Q: The target is a DUF190 domain-containing protein from Ktedonobacterales.

Target: MANQLRASSRLRGKRLRIFIGEEQKQQGRPLYQLLLEAAYRHGALVATVLRGIEGFGPQQRLATNRFSDIAENLPLIVDIVIQEQRLSSLLVELDSLVEQGMITSTPIEMLLPGGDA

Starting minibinder: SAEIEEMIEELKENMDEAEEALNEAEELLEEVKENPDDEELRKEFAEQVKEIAPDFKKIRKKFAELGDNVDEELALEYVERSQRLKRLMRNI

How does the binder sit?

A: All structures and outcomes here are computed, not measured. The binder's third helix lies along the target's L87, L91, V92 and D95. The preceding loop hydrogen-bonds to the target's S88 and S89, while the binder's R60 and F63, on the second helix, rest against V92.

Q: The first step is D71R/E72R/Y78W/S82G. The binder's D71 backbone bonds to the target's S88, E72 lies against L87 near E84, and Y78 and S82 hydrogen-bond to D95. How does predicted binding change?

A: It erodes sharply, leaving no reliable pose. Losing the hydroxyls that bond to D95 may matter, but no change is isolated.

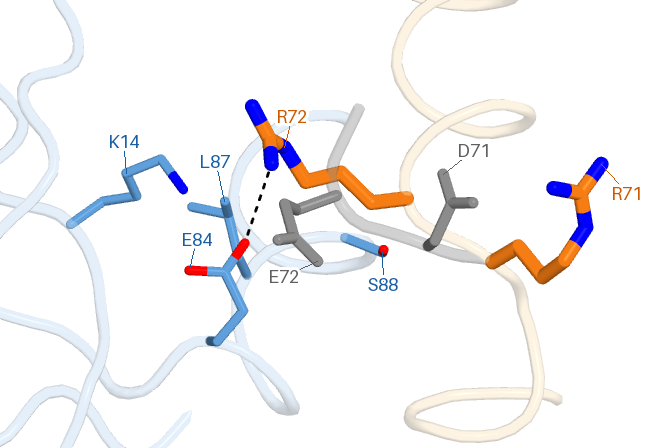
E72R and D71R beside the target's K14, E84, L87 and S88, with old side chains gray, new ones orange and target residues blue. In every panel, a dashed line is a polar contact in that particular model; the text counts only contacts that most of the models share.

Q: In the binder's loop, D68 touches Q85 and R86 and bonds to S88 and S89, while D71 bonds to S88. Is D68N/D71P predicted to be better, worse or the same?

A: Better, so it becomes the running best. N68 keeps the hydrogen bonds, P71 only grazes S88, and the binder's E72 gains a salt bridge to the target's K14. Proline may stiffen the loop, and a neutral amide may bury more easily than aspartate.

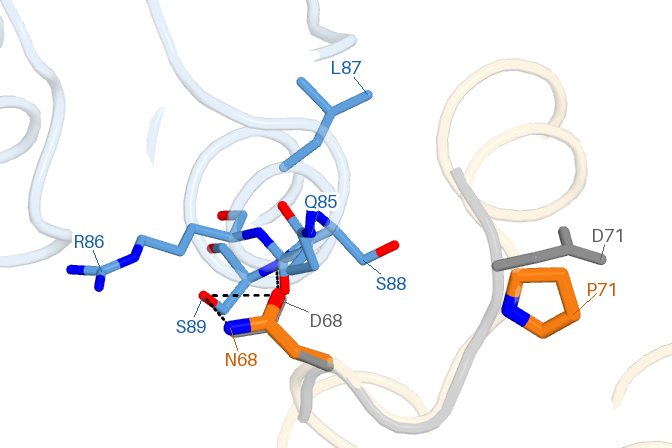
D68N and D71P against the target's Q85 to S89.

Q: E72 now pairs with K14, E73 has no lasting contact, L76 rests on L91, and Y78 meets V92 and D95. Does E72V/E73K/L76F/Y78R strengthen or weaken the modelled complex?

A: It weakens it greatly, and no dependable pose emerges. Phenylalanine may crowd L91, or arginine may fit poorly in tyrosine's place.

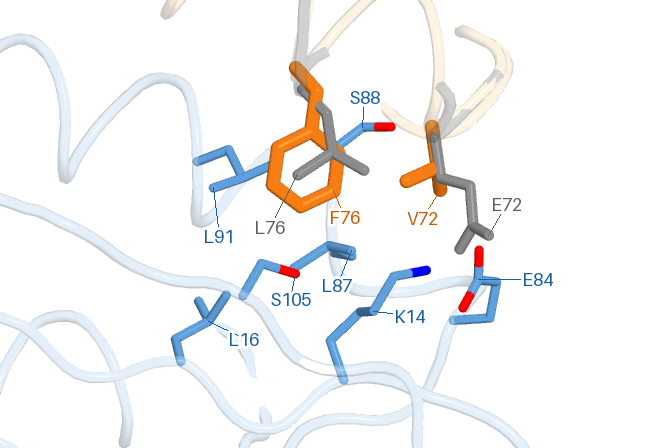
E72V and L76F near the target's K14, E84, L87 and L91.

Q: F63 leans on V92, V79 on L91 and I103, and both S82 and K86 bond to D95. What does F63H/V79L/S82E/K86E do to predicted binding?

A: It erodes it severely, with no trustworthy pose. A likely cause is repulsion, since glutamates replace partners of the target's acidic D95.

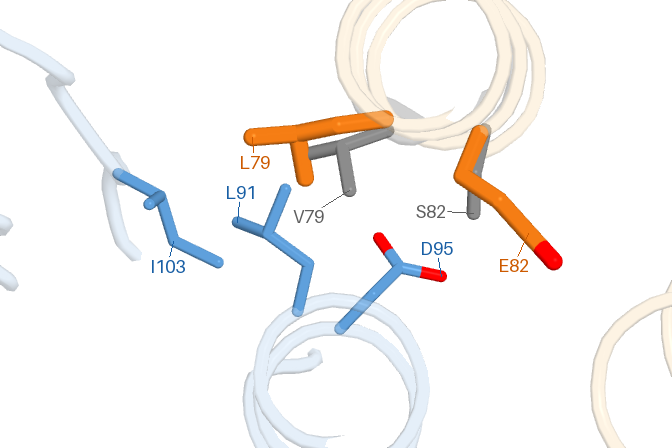
V79L and S82E, overlaid on the earlier pose, near the target's L91, D95 and I103.

Q: N68 bonds to S88 and S89, while K86 forms a salt bridge with D95 and bonds to the backbone of D95 and V98. How is N68R/K86M predicted to compare with the running best?

A: Far worse, without a credible pose. Methionine cannot make lysine's polar bonds, and arginine is probably too long for the loop's site, so both ends of the interface may suffer.

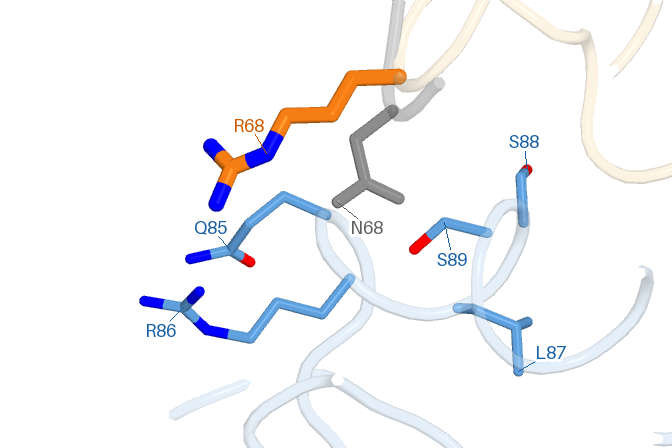
N68R beside the target's Q85 to S89.

Q: R60 brushes V92 and S96, Q83 skims the target around I103, and S82 and K86 hold D95. Does R60M/S82A/Q83R/K86R strengthen or weaken the predicted complex?

A: It weakens it badly, and the placement becomes uncertain. Alanine cannot replace serine's bond to D95, and R83 brings charge toward nonpolar I103. Either could contribute.

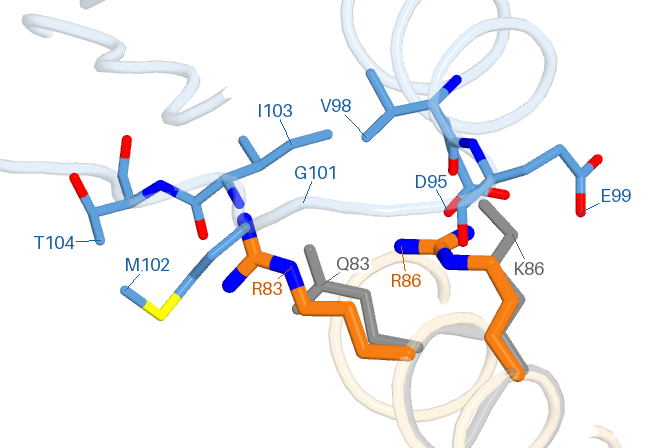
K86R and Q83R, overlaid on the earlier pose, near the target's D95, V98, E99 and I103.

Q: E72 pairs with K14 but sits near the like charge of E84, and Q83 hardly reaches I103. How does E72V/Q83M affect computed binding?

A: It boosts it, and both changes carry forward. V72 nestles against E84 and L87, and M83 against I103. The binder's A75 also meets L91, and its R90 bonds to the E99 backbone. Relieving repulsion and adding hydrophobic contact probably outweigh the lost salt bridge. E72V also appeared in the third step, which suggests its companions caused that loss.

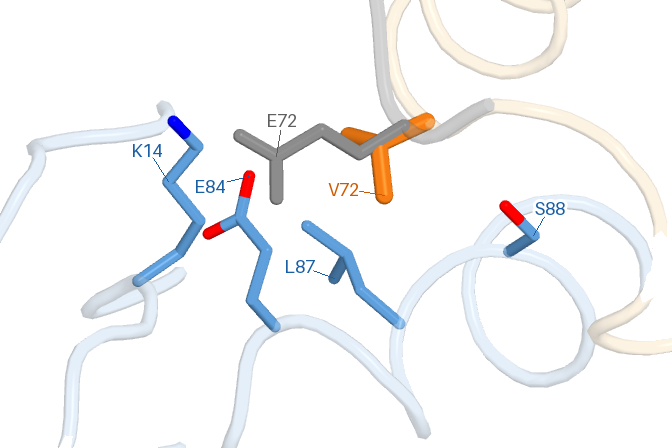
E72V among the target's K14, E84, L87 and S88.

Q: M15 and E24, on the binder's first helix, have no steady contacts. F63 touches V92, and V72 touches E84 and L87. Is M15S/E24Q/F63H/V72S predicted to be better, worse or the same?

A: Better, making it the running best. S72 keeps valine's contacts and adds a hydrogen bond to E84. H63 still touches V92, R60 settles against it, and S15 and Q24 stay clear. A hydroxyl suits a neighboring carboxylate, though its share of the gain is unknown.

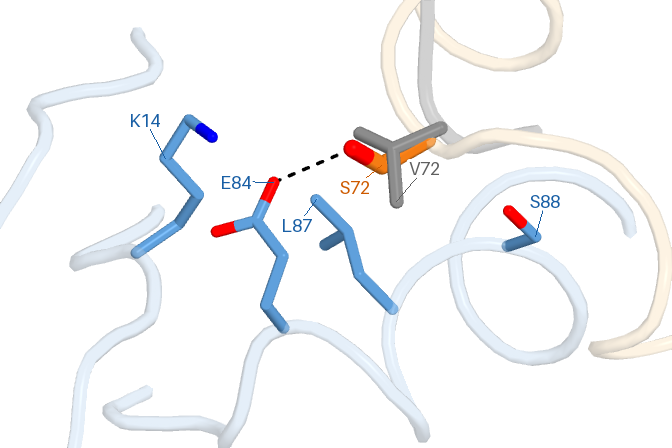
V72S among the target's K14, E84, L87 and S88.

Q: E39 and K57, on the binder's second helix, lack steady contacts. Does E39K/K57E strengthen or weaken the modelled complex?

A: It does neither appreciably, so the running best stays. Neither new residue engages the target. R60 loses its contacts with V92 and S96 at little apparent cost.

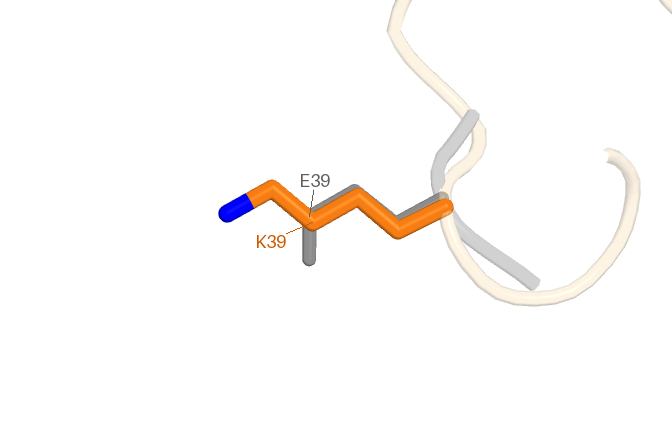
E39K, with no target residue close enough to draw.

Q: A75 sits against S88 and L91, and Y78 lies on D95 and bonds to it. How does A75M/Y78R alter predicted binding?

A: It erodes it heavily, leaving no convincing pose. Methionine may not fit alanine's tight space. Arginine could in principle pair with D95, yet every variant replacing Y78 has lost its pose, always alongside other changes.

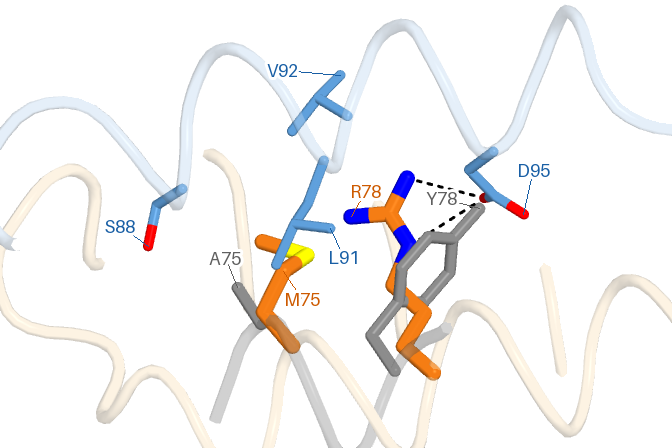
A75M and Y78R facing the target's S88, L91, V92 and D95.

Q: The binder's E47 and M89 have no regular contact with the target. Is E47G/M89R predicted to be better, worse or the same?

A: About the same, and it is not kept. G47 and R89 also stay off the interface, which probably explains it.

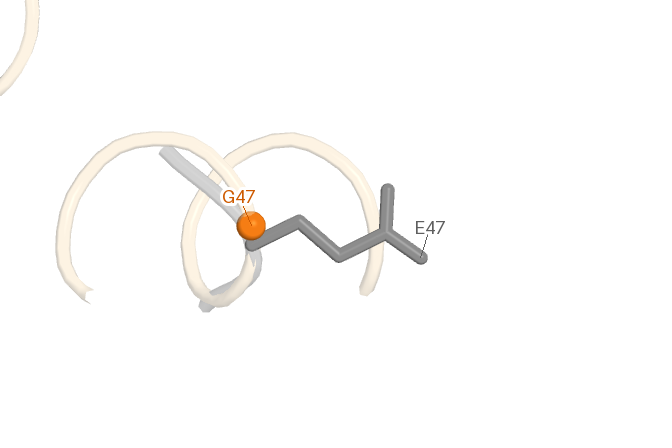
E47G, with no target residue within drawing range.

Q: N68 bonds to the backbone of Q85, S88 and S89, and S72 bonds to E84. Does N68D/S72E, restoring the starting residues, strengthen or weaken the computed complex?

A: It weakens it. D68 loses the Q85 bond, and E72 regains K14 but faces E84's charge again. R60 slips off V92, and A75 off L91. Neutral polar groups seem to suit this end better, perhaps because asparagine can donate a bond to a backbone carbonyl and aspartate cannot.

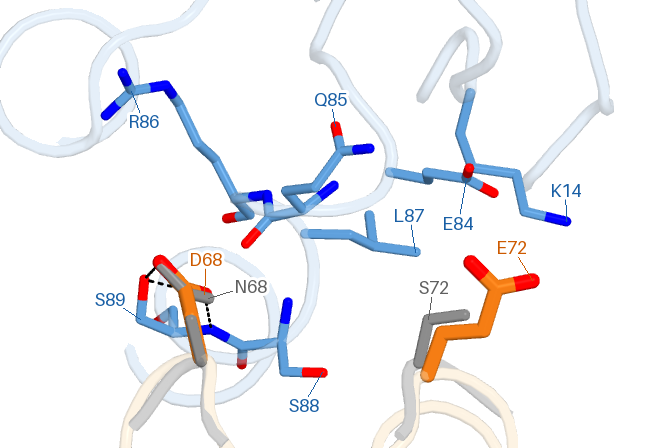
N68D and S72E near the target's K14 and E84 to S89.

Q: The binder's L28 and R87 make no lasting contacts. What does L28V/R87F do to predicted binding?

A: It leaves it roughly as is, so the running best stands. Neither replacement engages the target, so even the new aromatic ring seems to add nothing.

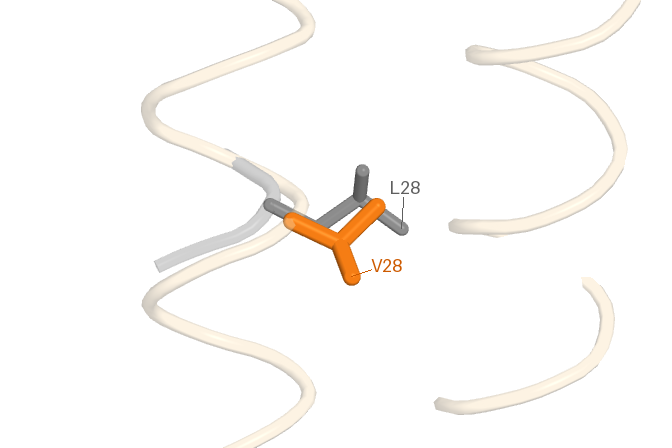
L28V, with no target residue near enough to show.

Q: V70 bonds to S88 through its backbone, while K86 holds D95 and V98 and touches E99. Is V70I/K86Q predicted to be better, worse or the same?

A: Much worse. I70 keeps the backbone bond, but Q86 only brushes lysine's partners, and R60 leaves V92 and S96. Losing the positive charge is the likelier cause. Here a target helix ends, exposing carbonyls that welcome a cation, with acidic D95 alongside.

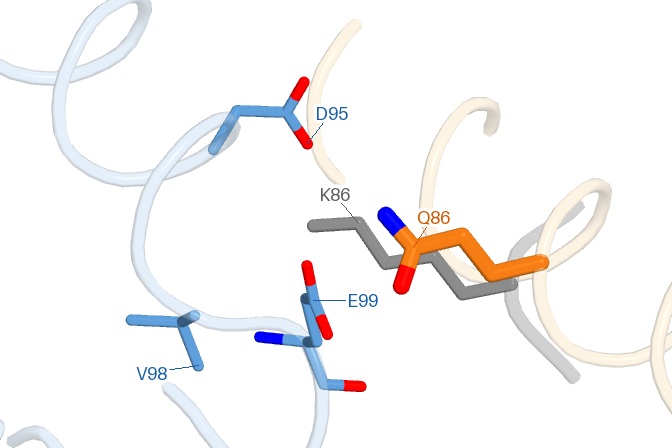
K86Q beside the target's D95, V98 and E99.

Q: N68 and V70 bond to S88, S82 bonds to D95, and R90 reaches E99 and Q100. Does N68G/V70M/S82H/R90K strengthen or weaken the predicted complex?

A: It weakens it greatly. G68 loses its hold, K90 scarcely reaches E99 or Q100, and K86 leaves E99. M70 and H82 keep their bonds, and R60 shifts to a salt bridge with D95. Those apparently cannot offset the bonds lost at both ends.

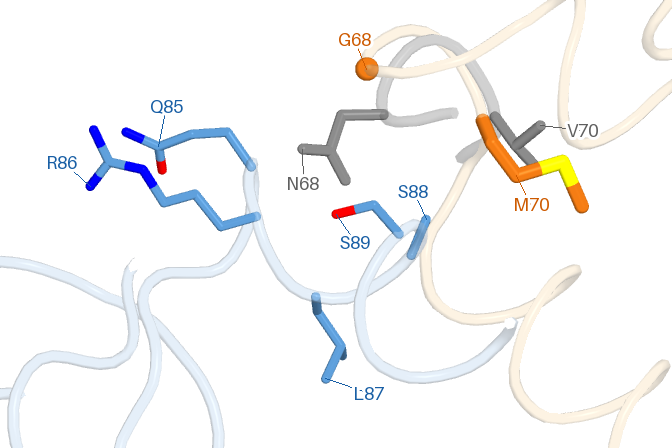
N68G and V70M along the target's Q85 to S89.

Q: R60 and H63 both rest on V92, and R60 bonds to S96. How does R60L/H63Y change modelled binding?

A: It erodes it. L60 makes no steady contact, Y63 still meets V92, and A75 leaves L91. Since R60's contacts lapsed harmlessly with E39K/K57E, their loss does not fully explain this, and the larger ring may nudge the binder aside.

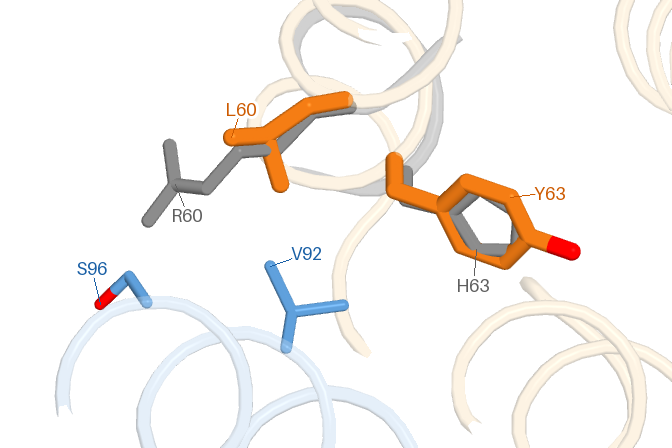
H63Y and R60L near the target's V92 and S96.

Q: R60 touches V92 and S96, N68 bonds around S88, V79 rests on L91, and K86 holds D95 and V98. How is R60A/N68D/V79L/K86R predicted to compare with the running best?

A: Worse. R86 preserves lysine's contacts, but A60 falls short, D68 drops the Q85 bond, and L79 moves to D95 and I103. L76 gains L87, while H63, A75 and M83 lose contacts with V92, L91 and I103. The larger leucine may shift the helix, though no change is isolated.

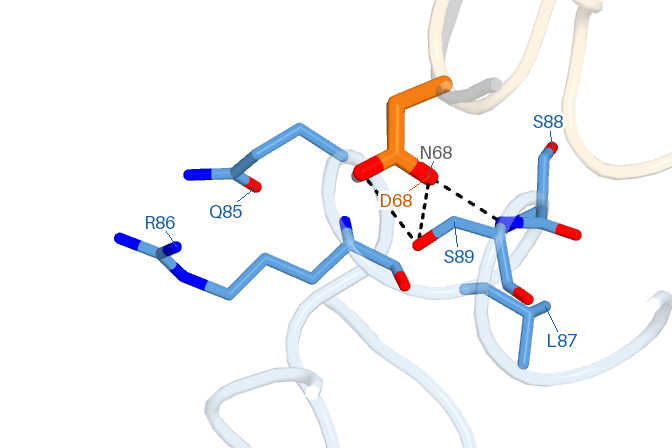
N68D against the target's Q85 to S89.

Q: Which design comes out best overall?

A: The one from the eighth step, carrying M15S/E24Q/F63H/D68N/D71P/E72S/Q83M. It is predicted to bind far better than the start, with a confidently modelled interface.

Final binder: SAEIEEMIEELKENSDEAEEALNQAEELLEEVKENPDDEELRKEFAEQVKEIAPDFKKIRKKHAELGNNVPSELALEYVERSMRLKRLMRNI

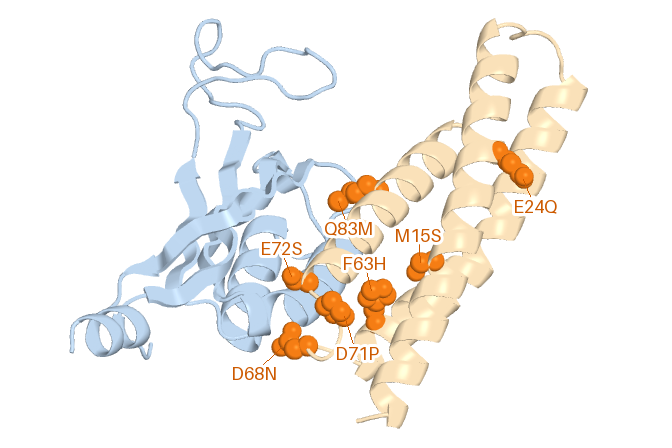
The final complex, with the target pale blue, the binder pale orange and side chains differing from the start as orange spheres.

Q: What does this target want from a binder?

A: The predictions favor a hydrophobic middle with polar anchors at both ends. At one end, the binder's N68 and the backbone of V70 bond around the target's S88, with proline at 71 and a small neutral residue at 72, preferably serine, facing E84.

In the middle, the binder's small A75 and aliphatic L76 and V79 cover the target's L91, while M83 reaches V98 and I103. R60 and H63 flank V92.

At the other end, the target's D95 favors hydrogen-bond donors, the binder's Y78 and S82, and a positive charge at 86. R90 extends the hold to E99 and Q100.

The predictions disfavor acids facing E84 or D95, an uncharged residue at 86, replacing N68 or Y78, and extra bulk against L91, while changes made only away from the interface bring little. Because changes come in groups, these preferences for individual positions remain inferences.